Target, a DSBA oxidoreductase from Planomonospora: MKLEVYLDYMCPFCGRFEQANSTELDRLVAGGTVRLELYPLAFLDRMSSGSQYSTRTANAIATVADRAPGALPAFNTALFAHQPAEGSSGLSDDEIAALARNAGVPQDVADAFTDRLFQPWVETSTAAVFKTGIEGTPTVKINGELFTGDLYTAGPLTAAVTAAKGKWTKYGAALFG

Starting design, a 71-residue minibinder: GSKKRVKEIFEMAKEIAEDGAEITKVELEVYYETDEYVNGVIFFKYEDGTEPALVQRLSLEDYEEILKLVN

Predicted complex (target, then binder):
């Protein structure tokens, strides 16, 4: 099943979402239950004192999603675990790359973050995302449907994912069994 | 209504600022606008120096209410 998460790495509510949910989501992804699709957005560059922290982290995440997807959940968690305060310059490029390497991202992939290969994609995605019906960050979709429950407490999202998986499995089994 | 939604938005921003701090500035950056709603980022500044920012969809009523507070 597919889980879509729309987030900005400078957004403190995205940090609260990750704090509440990352352990269970990492388990579900590692177990092959969930395919995680991260939509990194760059709304909050204004809050990083000219360092473009939202853009830099969104580009890094997109780079890992493209080049080393197996490390994506751990890298995502590491960025939020070290989330800078709003108003600060945020983590440096070297610090972001170090977090990526510690999360299992190959060095050549992490070294490529400063090439900003996905920055144009991040800019296009950020400019267009509200046309898709997304209301803000964080936003979660389960199999393309908006999750409207509690994002900030452990449990509700995991339960919704489990219910959607069971429902999908039942329909699939009935059709082919 | 609109006042309840705007109150919820301001409560979210207040969770980042220290208790008792007062808002000194509100700004709005609009990214997408329709005849029903506005999507954008609301920037707050509090007297304690904190500057929360929230990415939100606003009904036109909510948008107009927030515009009254923009300085």
């Amino acid at each position: 099943m597919k889980l879509e998460v729309y987030l900005d790495y400078m957004c403190p509510f995205c940090g609260r979402f990750e704090q509440a949910n990352s352990t269970e989501l990492d388990r579900l992804v590692a177990g092959g239950t969930v395919r995680l699709e991260l939509y990194p957005l760059a709304f909050l560059d204004r809050m990083s004192s000219g360092s473009q922290y939202s853009t830099r982290t969104a580009n890094a995440i997109a780079t890992v999603a493209d080049r080393a997807p197996g490390a994506l959940p751990a890298f995502n968690t590491a960025l939020f675990a070290h989330q800078p305060a709003e108003g600060s310059s945020g983590l440096s490029d070297d610090e972001i790359a170090a977090l990526a390497r510690n999360a299992g991202v190959p060095q050549d992939v992490a070294d490529a973050f400063t090439d900003r290969l996905f920055q144009p994609w991040v800019e296009t995605s950020t400019a267009a995302v509200f046309k898709t019906g997304i209301e803000g960050t964080p936003t979660v979709k389960i199999n393309g449907e908006l999750f409207t429950g509690d994002l900030y407490t452990a449990g509700p999202l995991t339960a919704a994912v489990t219910a959607a998986k069971g429902k999908w499995t039942k329909y699939g089994a009935a059709l082919f069994g | 209504g609109s006042k309840k939604r705007v109150k919820e938005i301001f409560e979210m921003a207040k969770e980042i600022a220290e208790d008792g701090a007062e808002i000194t500035k509100v700004e709005l950056e609009v990214y997408y606008e329709t005849d029903e709603y506005v999507n954008g980022v609301i920037f707050f500044k509090y007297e304690d120096g904190t500057e929360p920012a929230l990415v939100q969809r606003l009904s036109l009523e909510d948008y107009e209410e927030i515009l009254k507070l923009v300085n």

The target site combines helical residues (Pro12, Phe13, Arg16, Arg46, Met47, Thr126, Phe130 and Lys131) with loop residues (Ala42 to Leu44, Glu86 and Gly133 to Thr137). All structures and binding effects described here are computed, and none is measured.

The starting design, which has no reliably predicted binding mode, is the first incumbent. Each round mutates the incumbent and is compared with it.

## Round 1

Mutating phenylalanine 43 to asparagine, in the binder's third strand, is computed to be unfavorable. A small polar amide replaces an aromatic ring, but neither design docks reliably, so contacts cannot explain the result.

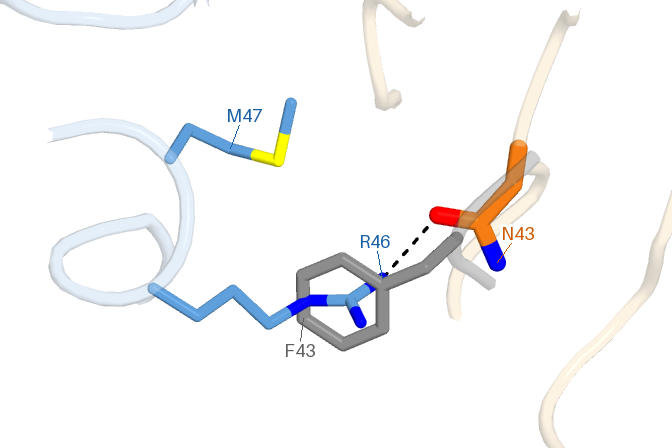
Phenylalanine 43 to asparagine near target Arg46 and Met47, with the old side chain gray, the new one orange and target residues blue. Throughout, dashed lines are the polar contacts of just the one model drawn; only those that persist from model to model count as bonds in the text.

## Round 2

With valine 41 to glutamate, in the same strand, predicted affinity decreases. Docking remains uncertain, though trading a strand-favoring hydrophobic residue for a charge may be costly.

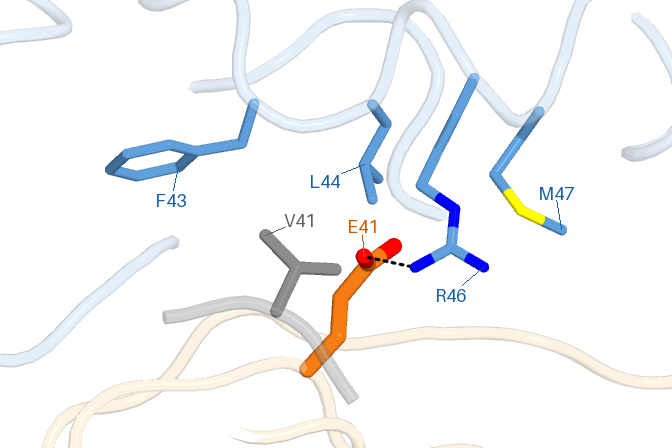
Valine 41 to glutamate, with target Phe43, Leu44, Arg46 and Met47.

## Round 3

Phenylalanine 43 to leucine lowers predicted affinity. Although no binding mode emerges, the result suggests that hydrophobicity alone does not replace the ring.

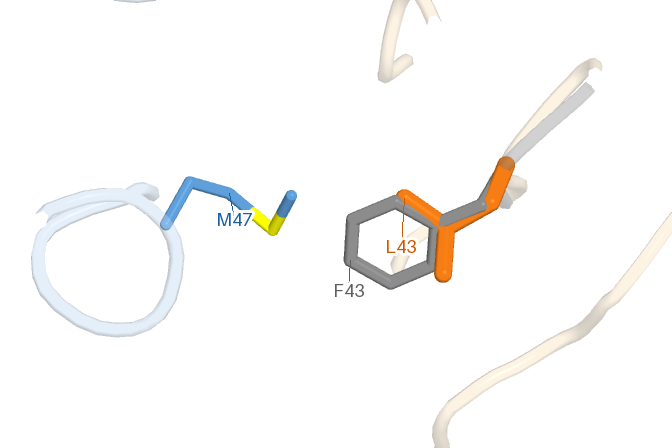
Phenylalanine 43 to leucine near target Met47, with the old binder overlaid on the new pose.

## Round 4

Together, glutamate 15 to threonine (first helix), phenylalanine 43 to tyrosine and arginine 57 to glutamate (fourth strand) are computed to be unfavorable. The complex stays unresolved, and no single mutation can be blamed.

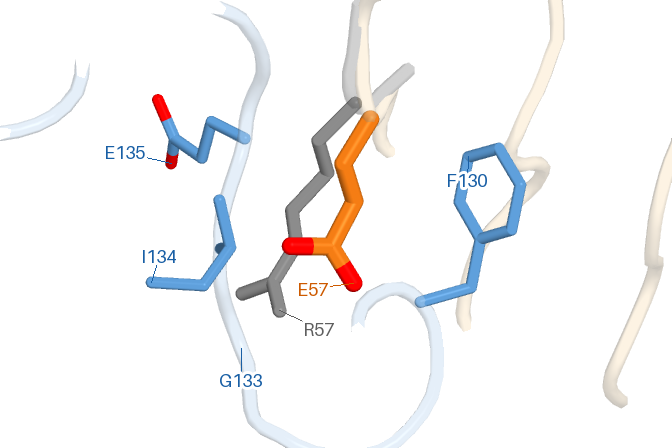
Arginine 57 to glutamate, with target Phe130 and Gly133 to Glu135.

## Round 5

Changing phenylalanine 43 to proline decreases predicted affinity. There are no dependable contacts to compare, but proline lacks a backbone amide hydrogen and may disrupt the binder's sheet.

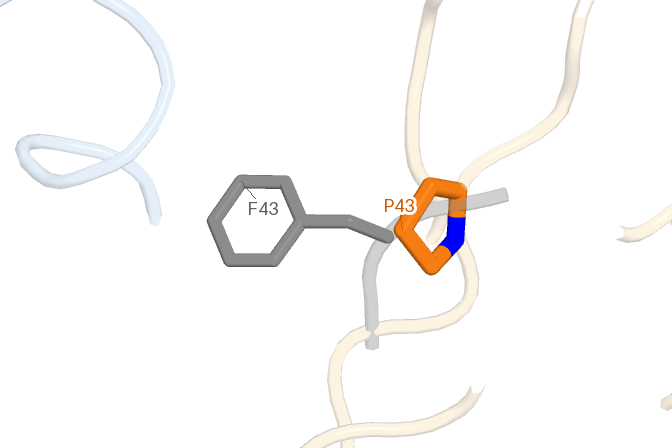
Phenylalanine 43 to proline, with the old binder overlaid on the new pose and no target residue close enough to draw.

## Round 6

Tyrosine 32 to lysine, in the first strand, is computed to be unfavorable. A flexible cation replaces the ring, with no trustworthy pose to show why this matters.

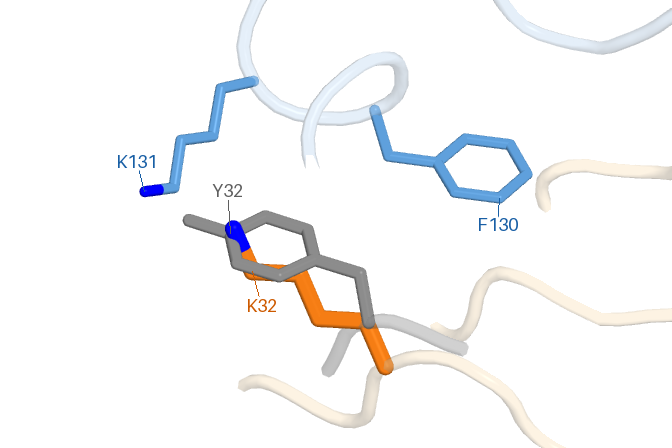
Tyrosine 32 to lysine, with target Phe130 and Lys131.

## Round 7

Glutamate 51 to leucine, in the fourth strand, leaves predicted affinity about the same. Removing this charge does not settle the binder on the target.

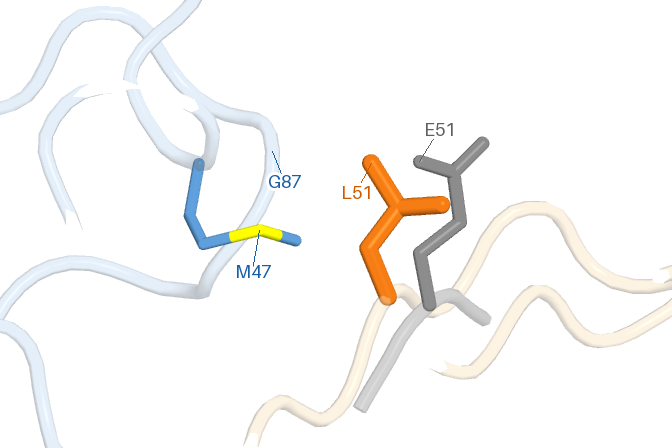
Glutamate 51 to leucine, with target Met47 and Gly87.

## Round 8

Tyrosine 32 to glutamate is computed to be roughly neutral. An acid appears better tolerated here than lysine, although placement is still uncertain. The starting design remains the incumbent.

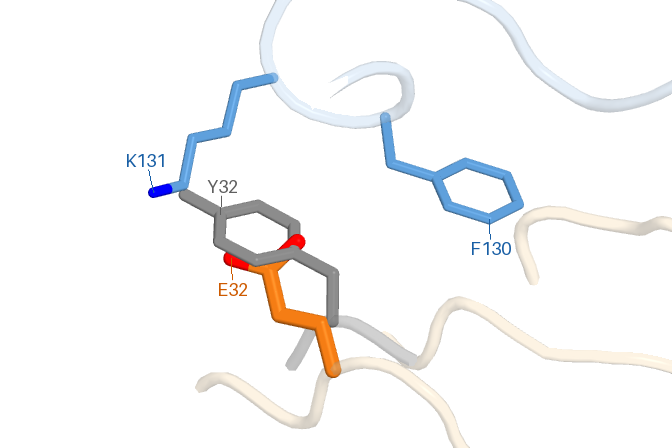
Tyrosine 32 to glutamate, with target Phe130 and Lys131.

## Round 9

With proline 52 to lysine, in the fourth strand, predicted affinity increases, and this design becomes the incumbent. A well-defined complex appears, in which the binder's Lys52 packs against target Glu86 and hydrogen bonds to its backbone. Lysine's positive charge suits this acidic neighbor, and removing proline may also let the strand lie more regularly along the target.

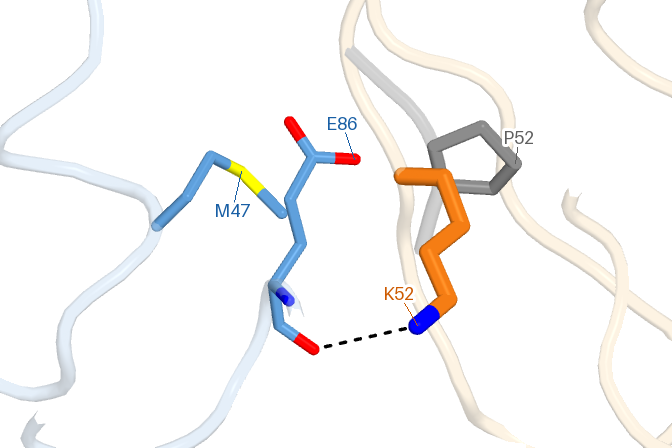
Proline 52 to lysine, with target Met47 and Glu86.

## Round 10

Combining valine 41 to methionine, valine 55 to alanine and arginine 57 to glutamate sharply decreases predicted affinity, and the defined pose is lost. In the incumbent, Val41 touches target Phe43, while Val55 nestles against target Phe43, Leu44, Phe130 and Gly136 and pairs its backbone with Thr137. The binder's Arg57 forms both a salt bridge and a backbone pairing with target Glu135, and hydrogen bonds to the Gly133 backbone. Alanine probably underfills the hydrophobic patch and glutamate would repel Glu135, but the effects are not separated.

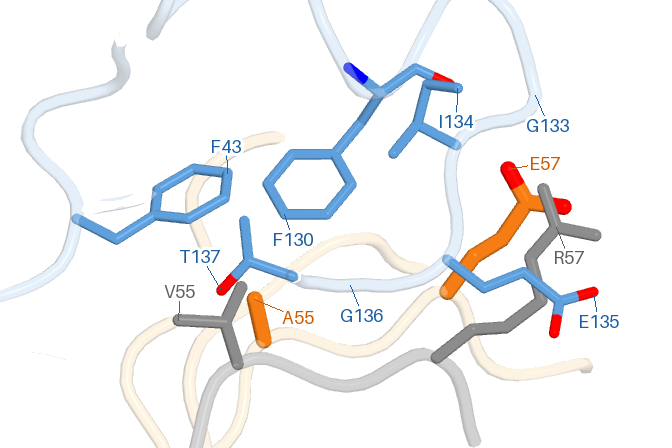
Valine 55 to alanine and arginine 57 to glutamate, with target Phe43, Phe130 and Gly133 to Thr137.

## Round 11

Methionine 12 to aspartate and isoleucine 16 to phenylalanine, both in the first helix, together with glutamate 51 to aspartate, are computed to be unfavorable. The binder's Asp12 loses methionine's packing on target Phe13, and the shorter Asp51 gives up a salt bridge to target Arg46, only grazing Met47 and Glu86.

The binder's Phe16 keeps isoleucine's contacts with target Pro12 and Phe13 and adds Arg16. Its Lys52 gains a salt bridge to target Glu86, and its Lys45 no longer sits near the like charge of target Arg46. These gains apparently do not offset the losses.

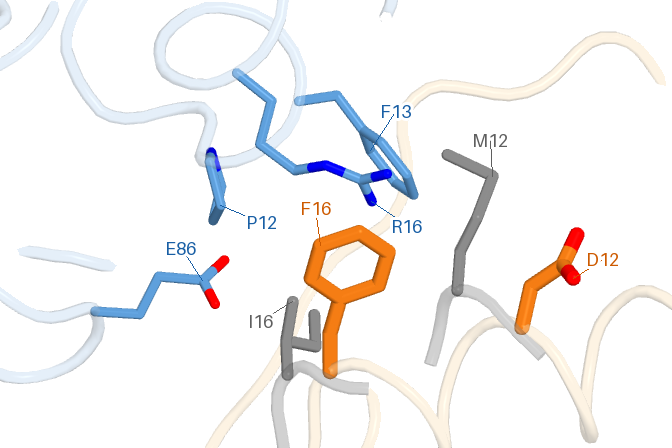
Isoleucine 16 to phenylalanine and methionine 12 to aspartate, with target Pro12, Phe13, Arg16 and Glu86.

## Round 12

Glutamate 15 to tyrosine, isoleucine 16 to leucine and alanine 53 to lysine are jointly computed to be strongly unfavorable, leaving no reliable pose. The incumbent's Glu15 forms a salt bridge with target Arg16, which tyrosine cannot do, and leucine reshapes the side chain facing target Pro12 and Phe13. The binder's Ala53 lies against target Met47 and hydrogen bonds through its backbone to Glu86, so lysine may be too bulky there.

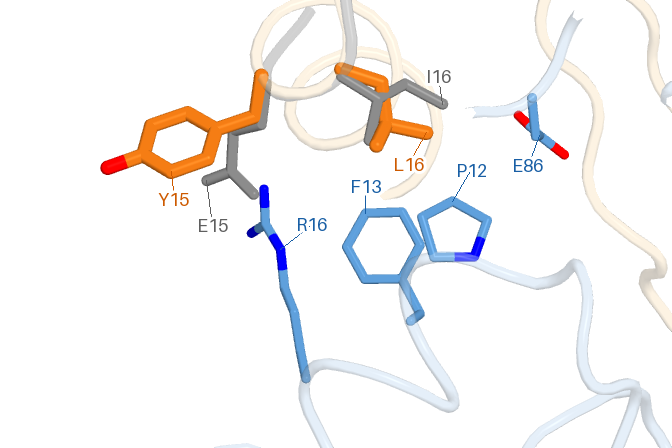
Isoleucine 16 to leucine and glutamate 15 to tyrosine, overlaid on the earlier pose, with target Pro12, Phe13, Arg16 and Glu86.

## Round 13

On its own, glutamate 15 to phenylalanine decreases predicted affinity. The binder no longer docks convincingly, which suggests that the salt bridge to target Arg16 helps position the helix and that an aromatic ring cannot substitute.

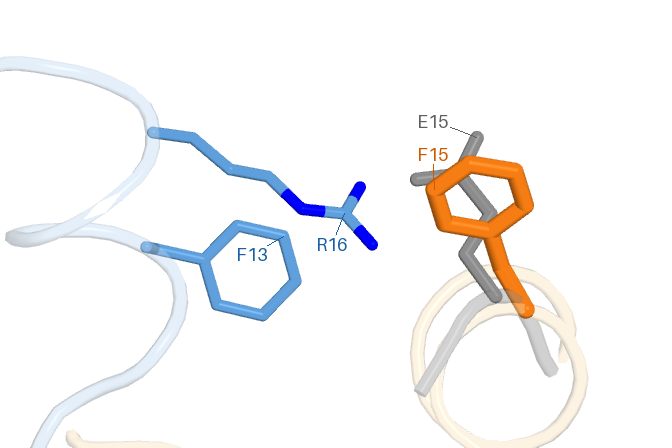
Glutamate 15 to phenylalanine, with target Phe13 and Arg16.

## Round 14

Phenylalanine 43 to tyrosine is computed to be favorable and joins Lys52 in the incumbent. Either ring packs against target Arg46 and Met47, and the hydroxyl makes no identified hydrogen bond. The benefit may be indirect, since the binder's Val41 now reaches target Leu44 and its Lys45 is again clear of target Arg46. The same mutation belonged to the unfavorable set in round 4, showing how a combination can conceal a useful change, although that background also lacked Lys52.

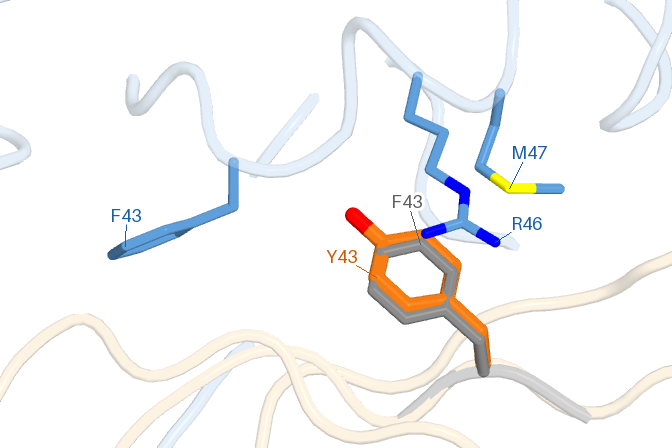
Phenylalanine 43 to tyrosine, with target Phe43, Arg46 and Met47.

## Round 15

With tyrosine 31 to phenylalanine, lysine 52 to aspartate and leucine 54 to isoleucine, predicted affinity decreases steeply and docking becomes uncertain. The incumbent's Tyr31, in the first strand, rests on target Phe43 and Phe130, its Lys52 on Glu86 and its Leu54 on Phe13. Placing an acid beside Glu86 is a plausible cause, although the two conservative mutations may contribute.

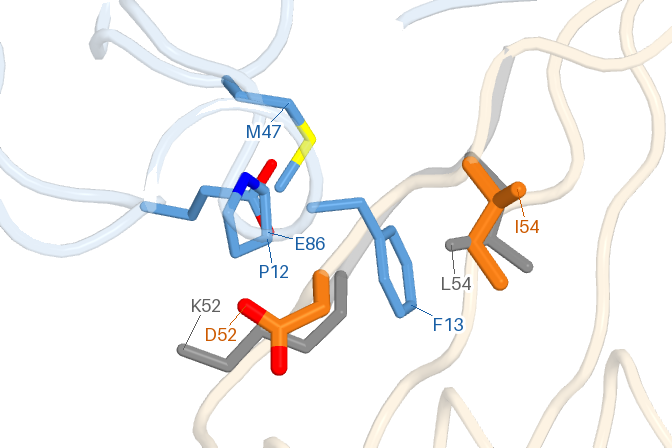
Lysine 52 to aspartate and leucine 54 to isoleucine, with target Pro12, Phe13, Met47 and Glu86.

## Round 16

Isoleucine 16 to arginine, tyrosine 32 to arginine and glutamate 51 to leucine together lower predicted affinity. The binder's new Arg16 retains target Phe13 but loses Pro12, and both it and Lys52 gain salt bridges to target Glu86. The binder's Arg32 keeps tyrosine's packing on target Phe130 and Lys131, while its Leu51 touches target Arg46 and Met47 without the former salt bridge.

Elsewhere, the binder's Glu15 parts from target Arg16, its Val55 loses packing and backbone pairing with target Thr137, and its Lys45 returns near target Arg46. The new ion pairs seem not to compensate for this loosening.

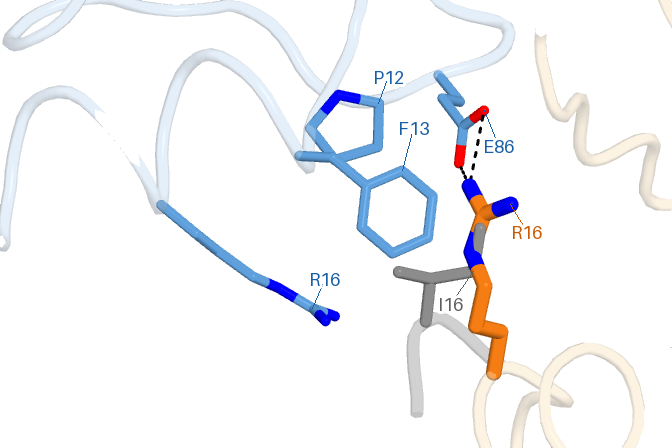
Isoleucine 16 to arginine, with target Pro12, Phe13, Arg16 and Glu86.

## Round 17

A large decrease in predicted affinity follows tyrosine 31 to phenylalanine, tyrosine 43 to glycine and glutamate 51 to leucine. No dependable pose survives. Glycine removes the ring covering target Arg46 and Met47, and leucine removes the charge paired with Arg46, so this patch probably loses support twice over. The role of the binder's Tyr31 hydroxyl remains unresolved because it is never removed alone.

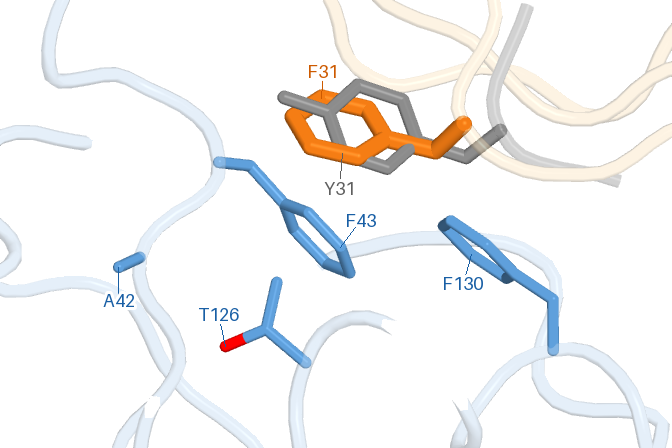
Tyrosine 31 to phenylalanine, with target Ala42, Phe43, Thr126 and Phe130.

## Round 18

Leucine 28 to valine, asparagine 39 to serine and glutamine 56 to arginine are together computed to be favorable, and all are retained. Binder position 28, in the first strand, makes no persistent target contact either way. The binder's Ser39, in the second strand, packs on target Phe130 as asparagine did. Its Arg56 extends glutamine's glancing contacts with target Glu135 and Gly136 to Phe130 and Thr137, while its Lys45 is again close to target Arg46. Added positive charge near Glu135 might help, but the contacts do not clearly explain the gain.

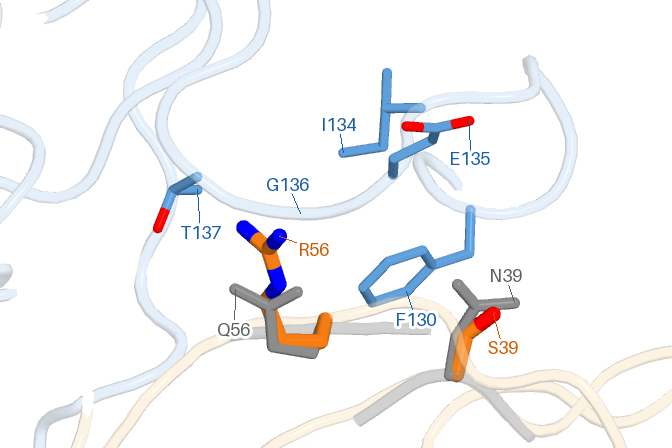
Glutamine 56 to arginine and asparagine 39 to serine, with target Phe130 and Ile134 to Thr137.

## Final design and target preferences

The best design carries Val28, Ser39, Tyr43, Lys52 and Arg56. Its interface is confidently modelled, and its predicted affinity is far above that of the starting design.

Final sequence: GSKKRVKEIFEMAKEIAEDGAEITKVEVEVYYETDEYVSGVIYFKYEDGTEKALVRRLSLEDYEEILKLVN

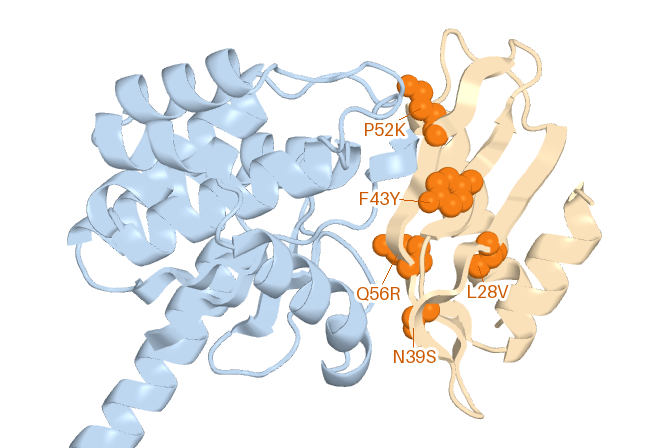
The final complex, with the target pale blue, the binder pale orange and side chains that differ from the start as orange spheres.

The predictions favor a binder whose fourth strand pairs with the backbone of target Glu135 and Thr137. Binder Val41, Val55 and Tyr31 cover the hydrophobic patch around target Phe43, Leu44 and Phe130, while binder Met12, Ile16 and Leu54 gather around target Phe13. Position 43 favors an aromatic ring, preferably tyrosine, against target Arg46 and Met47.

Complementary charges surround this packing: binder Glu15 meets target Arg16, binder Glu27 and Glu51 meet Arg46, binder Lys52 meets Glu86, and binder Arg57 meets Glu135. Single mutations support the choices at positions 15, 43 and 52 most directly, and argue against phenylalanine at 15, proline at 52, non-aromatic residues at 43, glutamate at 41 and lysine at 32. More tentatively, the combined mutations disfavor acids at 12, 52 or 57, bulk at 53, a smaller side chain at 55, and new salt bridges gained at the expense of existing packing and backbone pairing.